# Mutating a minibinder against a gammaproteobacterial restriction endonuclease

The target is a restriction endonuclease from Gammaproteobacteria.

Target sequence: MSTNKGKDGEMRVLRLLSHIVEAEENCDVTRHTNTNTADGGADLILEHPQGLLPHLGAVASGEDNIQLPDLSDAQKVKTRIDVKTTENKLGPDVVKKFAGDIRRNPDCDGHVLMGGSDLSNQAKSDFKEIQDAQAEVGKTVVYIPNSGVENLERHYTALPKSSSGDEDLT

Starting binder sequence: QKLKELKKEMRNLKIMLKILKKFYKELEEEPFDFGDPEERKEYYEELRYIQKFIEDVEYEMEEVKYEIKKEKKKNKKKQ

Modelled complex:
């Protein structure tokens, strides 16, 4: 059962995703539906052009001046985002469940574990194995700690809006 | 400037509201079997939860709208 803190974490991530949708073309956010555990965490789906997720990972790591490649011809893909609303390190049990969720979501080409201050040492090793295995089948797996979420928020709330939009607010 | 930042915030809130309303509509339209009381309870709790987020975003939009009007008045007095 989710708590108010868990739901506040989902709202924060949803707000971040809305900024990404505003800044990046051909993105949308949907809810993961039709599962017994769909609401047990933050099962949010970002639909986006292939190639965007590594860019988000680079921004989250604190890299500046990285230019997004031209993705206008890229295939639309889905990334599942698993949100953890803790200030603690994420342990191996979290990564094990995350790996199971990858297997249950074969239509997602990307998977993000988001939250926590860091992965524990064993969790880092386990996550790297998952990441490498998924890369062999063309899938992208990314960990974004709380500091990475902050980097994404800073980046996407600072982006100037395209002049093509109407700014009338009536 | 502050007015431009407020207008950007309003646009983002509109996108967020659109996403939340889509979530609500998609969940509301899902067929499910009400035979399991736990599943029925979870379904209605999720609808109420999404509706609460919608209301929170709508409230924030009203606050931002007020701040936009206030900032427009402040800029006219400076002219």
């Amino acid at each position: 059962m989710s708590t108010n803190k868990g739901k506040d974490g989902e709202m924060r991530v949803l707000r971040l995703l809305s900024h990404i949708v505003e800044a990046e073309e051909n993105c949308d956010v949907t809810r993961h539906t039709n599962t017994n555990t769909a609401d047990g965490g933050a099962d949010l789906i970002l639909e986006h052009p292939q190639g965007l997720l590594p860019h988000l990972g680079a921004v989250a790591s604190g890299e500046d001046n990285i230019q997004l490649p031209d993705l206008s011809d890229a295939q639309k893909v889905k990334t599942r985002i698993d949100v953890k609303t803790t200030e603690n390190k994420l342990g191996p049990d979290v990564v094990k469940k995350f790996a199971g969720d990858i297997r249950r979501n074969p239509d997602c080409d990307g998977h993000v574990l988001m939250g926590g201050s860091d992965l524990s040492n064993q969790a880092k090793s386990d996550f790297k194995e998952i990441q490498d295995a998924q890369a062999e089948v063309g899938k992208t797996v990314v960990y974004i700690p709380n500091s990475g979420v902050e980097n994404l928020e800073r980046h996407y709330t600072a982006l100037p809006k395209s002049s093509s939009g109407d700014e009338d607010l009536t | 400037q502050k007015l431009k930042e407020l207008k950007k915030e309003m646009r983002n809130l509109k996108i967020m509201l659109k996403i939340l309303k889509k979530f609500y509509k998609e969940l509301e339209e899902e067929p499910f079997d009400f035979g399991d009381p736990e599943e029925r309870k979870e379904y209605y709790e999720e609808l109420r939860y999404i509706q609460k987020f919608i209301e929170d975003v709508e409230y924030e939009m009203e606050e931002v709208k007020y701040e936009i009007k206030k900032e427009k008045k402040k800029n006219k007095k400076k002219q």

All structures and binding outcomes described here come from computation, and none has been measured.

## N12→Y and L27→Q

What do N12→Y and L27→Q, both in the binder's first helix, do to the starting design?

Result: The mutant comes out behind in the prediction, so the start remains the working design. Binder N12 hydrogen-bonds to target S18 and H19, while L27 rests against target R31. Tyrosine may crowd the first site and glutamine may pack less well at the second, but the mutant cannot be placed reliably enough to tell.

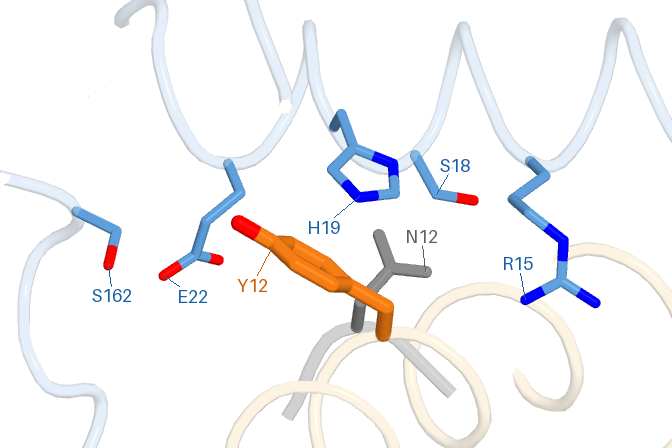
N12→Y near target S18, H19 and E22, with the old side chain gray, the new one orange and target residues blue. Each close-up shows one of several predicted models, with close polar atoms joined by dashes; the text goes by what most predictions agree on, which may be fewer bonds.

## K8→Q and F53→V

How does the binder fare with K8→Q in the first helix and F53→V in the second?

Result: Predicted affinity decreases, and neither mutation is kept. Binder K8 lies against target L159, and the F53 ring covers target K7 and M11. The new contacts are uncertain, though valine may be too short to cover the same surface.

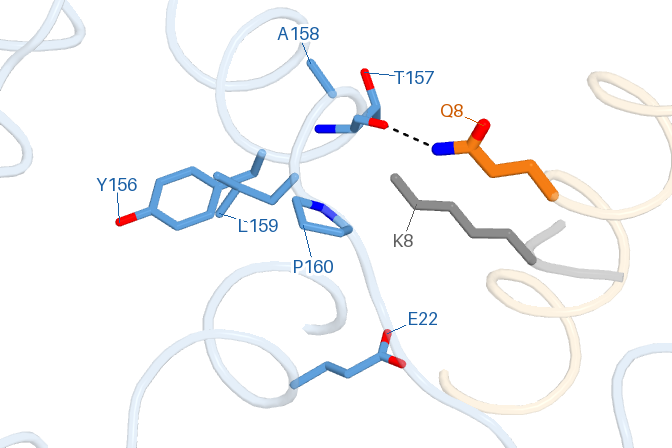
K8→Q beside target E22 and the stretch from Y156 to P160.

## K8→N, I15→K and F53→E

What follows from combining K8→N, I15→K and F53→E?

Result: This is expected to be a much weaker binder and is set aside. Besides altering the neighbor of target L159, it puts charges in place of two hydrophobic side chains: I15, against target S18 and E22, and F53, against target K7 and M11. Burying charge is a plausible cost, although no dependable structure confirms it.

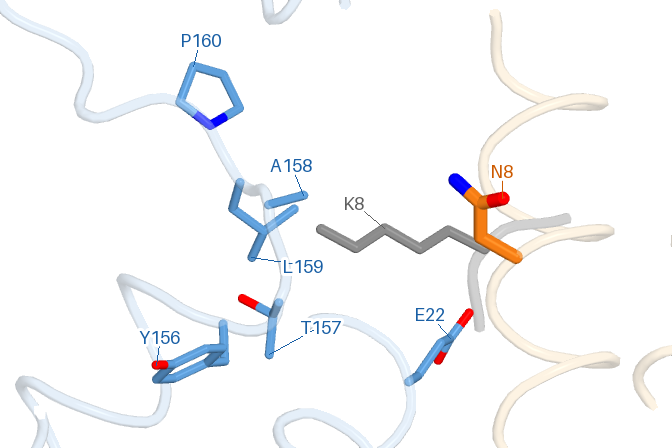
K8→N with target E22, L159 and P160 nearby.

## M16→P and F23→Y

How do M16→P and F23→Y in the first helix affect the design?

Result: The mutant underperforms badly in silico and is dropped. Binder M16 sits against target M11, L14 and R15, and F23 against target L14, V29, T30, R31 and L44. The mutant's placement is unresolved, but proline is a likely culprit because it removes a long packing side chain and interrupts helical hydrogen bonding.

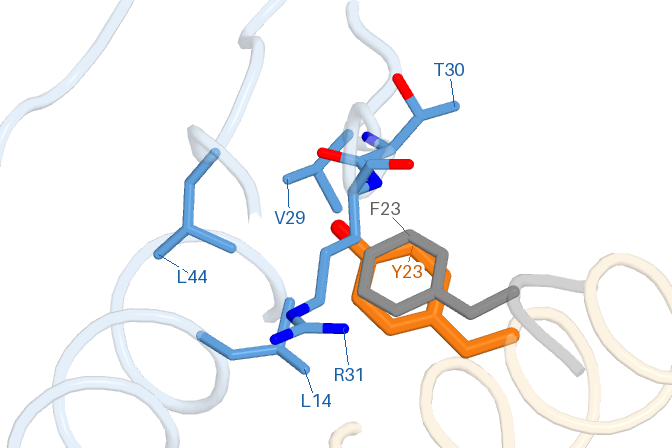
F23→Y among target L14, V29, T30, R31 and L44.

## M10→H, I19→F, L20→P and F23→Y

What if the first helix takes M10→H, I19→F, L20→P and F23→Y?

Result: Predicted affinity decreases sharply, leaving the working design unchanged. Binder M10 has no lasting target contact, but I19 meets target S18 and V29, and both L20 and F23 touch target L14. Proline may again disrupt the helix, and the larger residue at 19 may crowd its neighbors. With no trustworthy arrangement for the mutant, both ideas remain inferences.

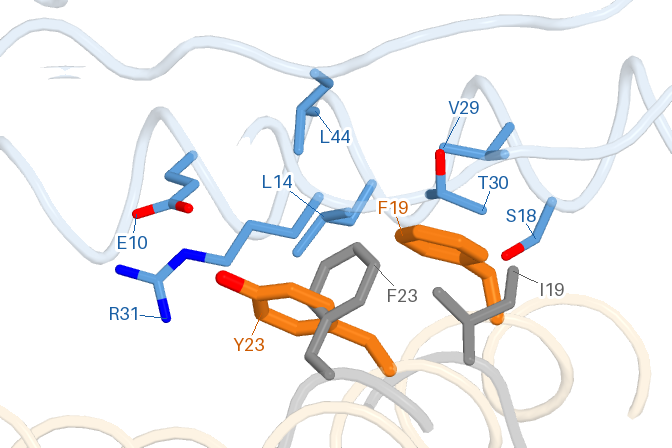
F23→Y and I19→F near target L14, S18, V29 and R31.

## N12→A, Y49→M and F53→Y

What happens when N12→A in the first helix joins Y49→M and F53→Y in the second?

Result: The modelled interface improves greatly, and this mutant becomes the working design. Binder A12 gives up the hydrogen bonds to target S18 and H19 but still lies against H19. M49 loses steady contact, while Y53 takes over the hydrogen bond that Y49 made to the backbone of target K7 and preserves the ring packing against K7 and M11.

The binder also shifts, so that its E9 hydrogen-bonds to target H19 and its F23 leaves target V29. A small, helix-favoring alanine may ease the fit, though no single mutation can be credited.

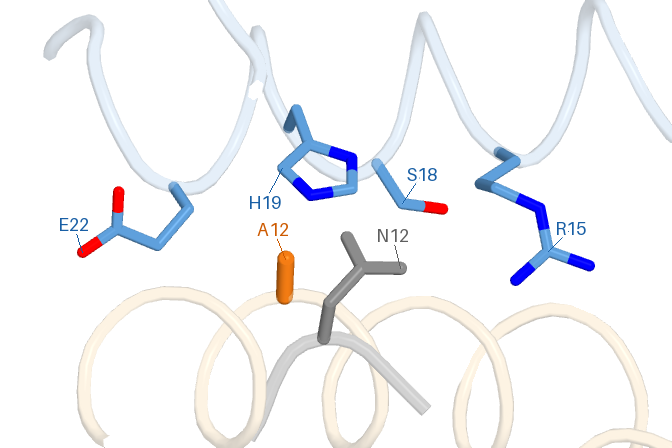
N12→A facing target R15, S18, H19 and E22.

## M16→R, F23→Y, E28→L and E30→M

How does this working design respond to M16→R, F23→Y, E28→L and the loop mutation E30→M?

Result: Predicted affinity is about the same, and the mutations are not adopted. Binder Y23 makes hydrogen bonds to target K7 and R31, but R16 loses methionine's contact with target M11 and S18 and brings a positive charge close to target R15. Binder position 28 stays out of contact, and position 30 lets go of target T33.

As the binder moves, its M49 reaches target N4, but its E46 and E60 lose their salt bridges to target R31 and R15, and its Y53 loses the backbone hydrogen bond. Gains and losses may cancel.

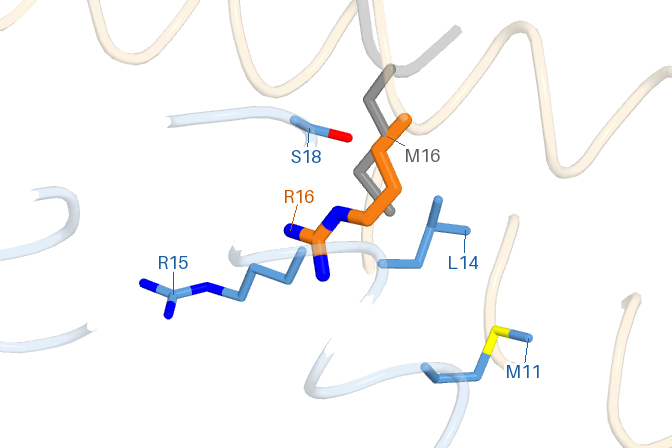
M16→R beside target M11, L14, R15 and S18.

## K8→Q, F23→L and Y53→F

Where do K8→Q, F23→L and Y53→F leave the binder?

Result: It comes out far behind in the prediction, so the working design stands. Binder K8 only grazes the target, whereas F23 lies against target T30, R31 and L44, and Y53 bonds to the backbone of target K7. Losing the ring at 23 and the hydroxyl at 53 could both matter, but the mutant's contacts cannot be established.

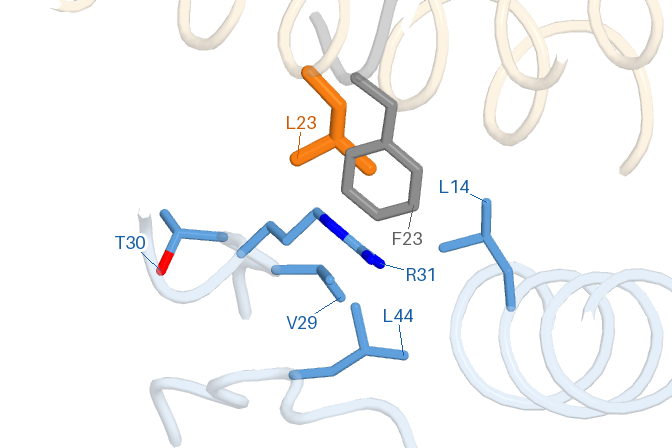
F23→L among target L14, V29, T30, R31 and L44.

## A12→K and I15→Y

What is the effect of A12→K and I15→Y, about a helical turn apart?

Result: The mutant is expected to be a far weaker binder and is discarded. Binder A12 sits against target H19, and I15 against target S18, V21 and E22. Both replacements are bulkier, which suggests that room is limited here, although no clear binding geometry emerges.

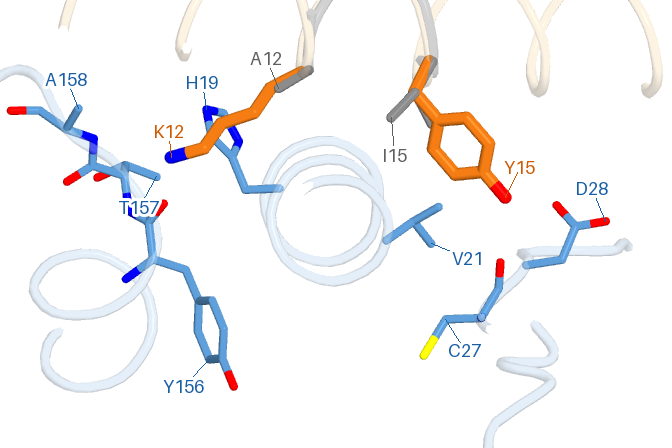
I15→Y and A12→K overlaid on the working design's pose, near target H19, V21 and D28.

## Y53→F and E60→P

What do Y53→F and E60→P do in the second helix?

Result: The modelled interface deteriorates severely, and the pair is rejected. Binder F53 still covers target K7 and M11 but cannot make tyrosine's hydrogen bond. P60 loses the salt bridge to target R15 and may distort the helix. The binder shifts and its K8 pairs with target E22, which evidently does not compensate.

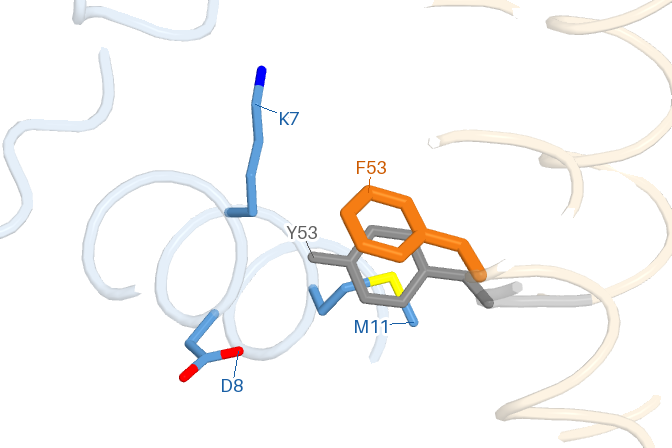
Y53→F next to target K7, D8 and M11.

## K8→F and F23→V

How does a mutant with K8→F and F23→V compare?

Result: It underperforms by a wide margin in silico and is not retained. Binder K8 only brushes target E22, Y156 and A158, and where F8 would settle is unclear. Valine at 23 probably cannot fill the ring's place against target T30, R31 and L44, though its effect is not isolated.

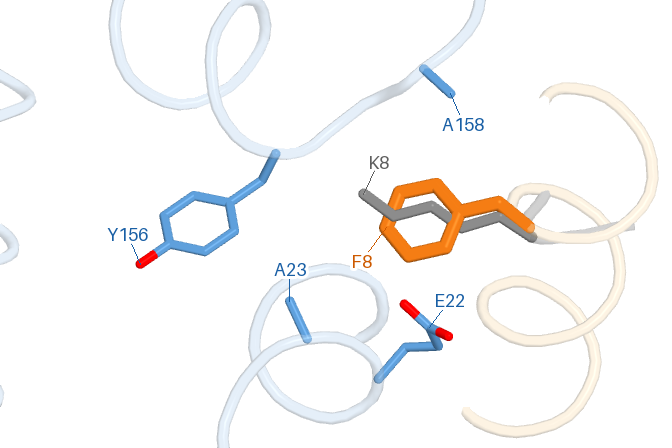
K8→F superimposed on the working design's pose, near target E22, A23, Y156 and A158.

## K8→Q, L13→H, I15→A and E30→R

What comes of making K8→Q, L13→H, I15→A and E30→R together?

Result: Predicted affinity decreases steeply, and none of them is carried forward. Binder K8 and L13 make only glancing contacts, and E30 touches target T33. Trimming I15 to alanine may leave a gap against target S18, V21 and E22, but there is no reliable model of this complex to show it.

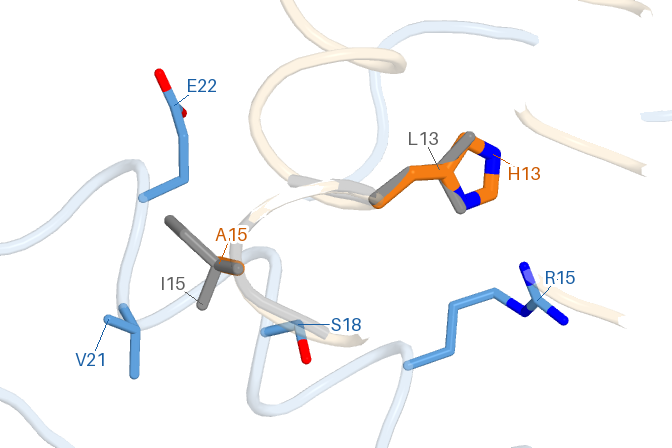
I15→A and L13→H laid over the working design's pose, with target R15, S18, V21 and E22.

## K2→Y and F23→Y

What changes with K2→Y and F23→Y, toward opposite ends of the first helix?

Result: The mutant comes out ahead in the prediction and becomes the working design. Where binder K2 had no steady partner, Y2 lies along target loop residues P160, K161 and S162. Y23 leaves target T30 and L44 but stays against R31 and hydrogen-bonds to both K7 and R31.

In the shifted complex, binder A12 reaches target E22 and binder Y53 reaches target D8. Binder E46 loses its salt bridge to target R31, and Y53 its bond to the backbone of target K7. Either new tyrosine could supply the gain. Since Y23 is accommodated here, the earlier proline mutants probably suffered from their other mutations.

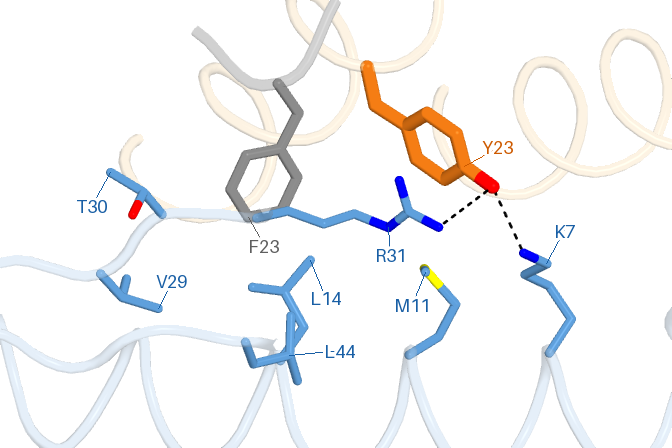
F23→Y surrounded by target K7, M11, L14, R31 and L44.

## E5→A, K8→R, E9→R and K78→D

How do E5→A, K8→R and E9→R in the first helix fare alongside K78→D at the far end of the chain?

Result: This mutant outperforms the working design in silico and replaces it. Binder A5 keeps the contact with target P160, and R8 adds a salt bridge to target E22. R9 trades a hydrogen bond to target H19 for one to the backbone of target T157 and stays against target L159, which binder Y2 now also touches. Position 78 remains out of contact.

Arginine's reach and hydrogen-bonding capacity may explain the gain, despite binder R9 lying near the positive charge of target R15.

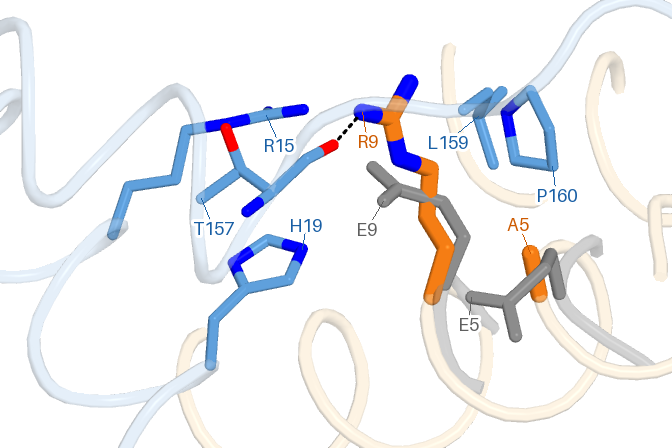
E9→R and E5→A near target R15, H19, T157, L159 and P160.

## E28→L, D33→N and E42→D

What about E28→L in the first helix, D33→N in the loop and E42→D in the second helix?

Result: The prediction is essentially level, and the working design is kept. None of the original residues contacts the target steadily, and of the replacements only D42 skims target M1 and S2. This fits positions that lie outside the main interface.

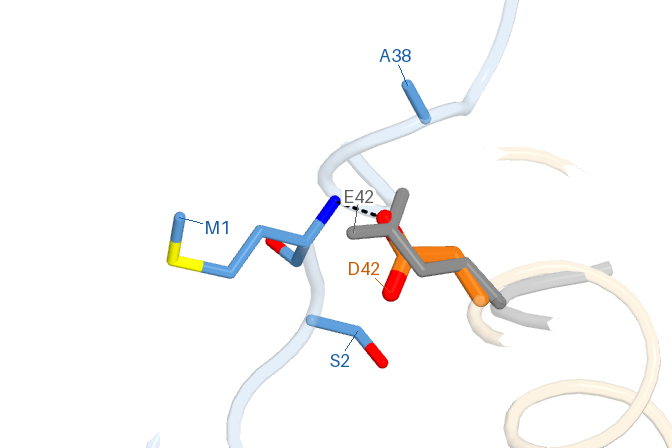
E42→D with target M1, S2 and A38.

## What does this target want from a binder?

The best design overall carries K2→Y, E5→A, K8→R, E9→R, N12→A, F23→Y, Y49→M, F53→Y and K78→D. Its interface is modelled with confidence, and it is expected to be a much stronger binder than the start.

Final sequence: QYLKALKRRMRALKIMLKILKKYYKELEEEPFDFGDPEERKEYYEELRMIQKYIEDVEYEMEEVKYEIKKEKKKNKKDQ

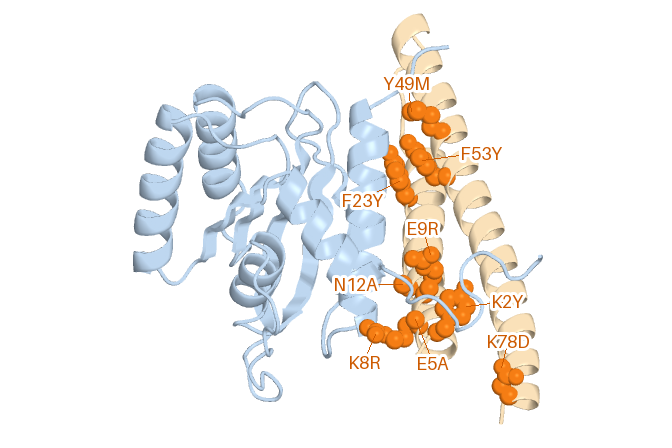
The whole final complex, with the target pale blue, the binder pale orange and side chains that differ from the start as orange spheres.

The predictions favor a first helix whose hydrophobic I15, M16, I19 and L20 cover the target surface around M11, L14, V21 and V29, with a small residue at binder position 12 facing target H19. They also favor tyrosines that both pack and hydrogen-bond: Y23 at target K7 and R31, and Y53 at target K7, D8 and M11.

Around this core, binder Y2, A5, L6 and R9 engage the target's L159–S162 loop. Salt bridges join binder R8 and R11 to target E22, binder E46 to target K7, and binder E60 to target R15.

The predictions disfavor mutants with proline in either helix, bulky residues at 12, lysine, tyrosine or alanine in place of I15, or no aromatic ring at 23 or 53. Because every mutant combines several mutations, these preferences for single positions are inferences.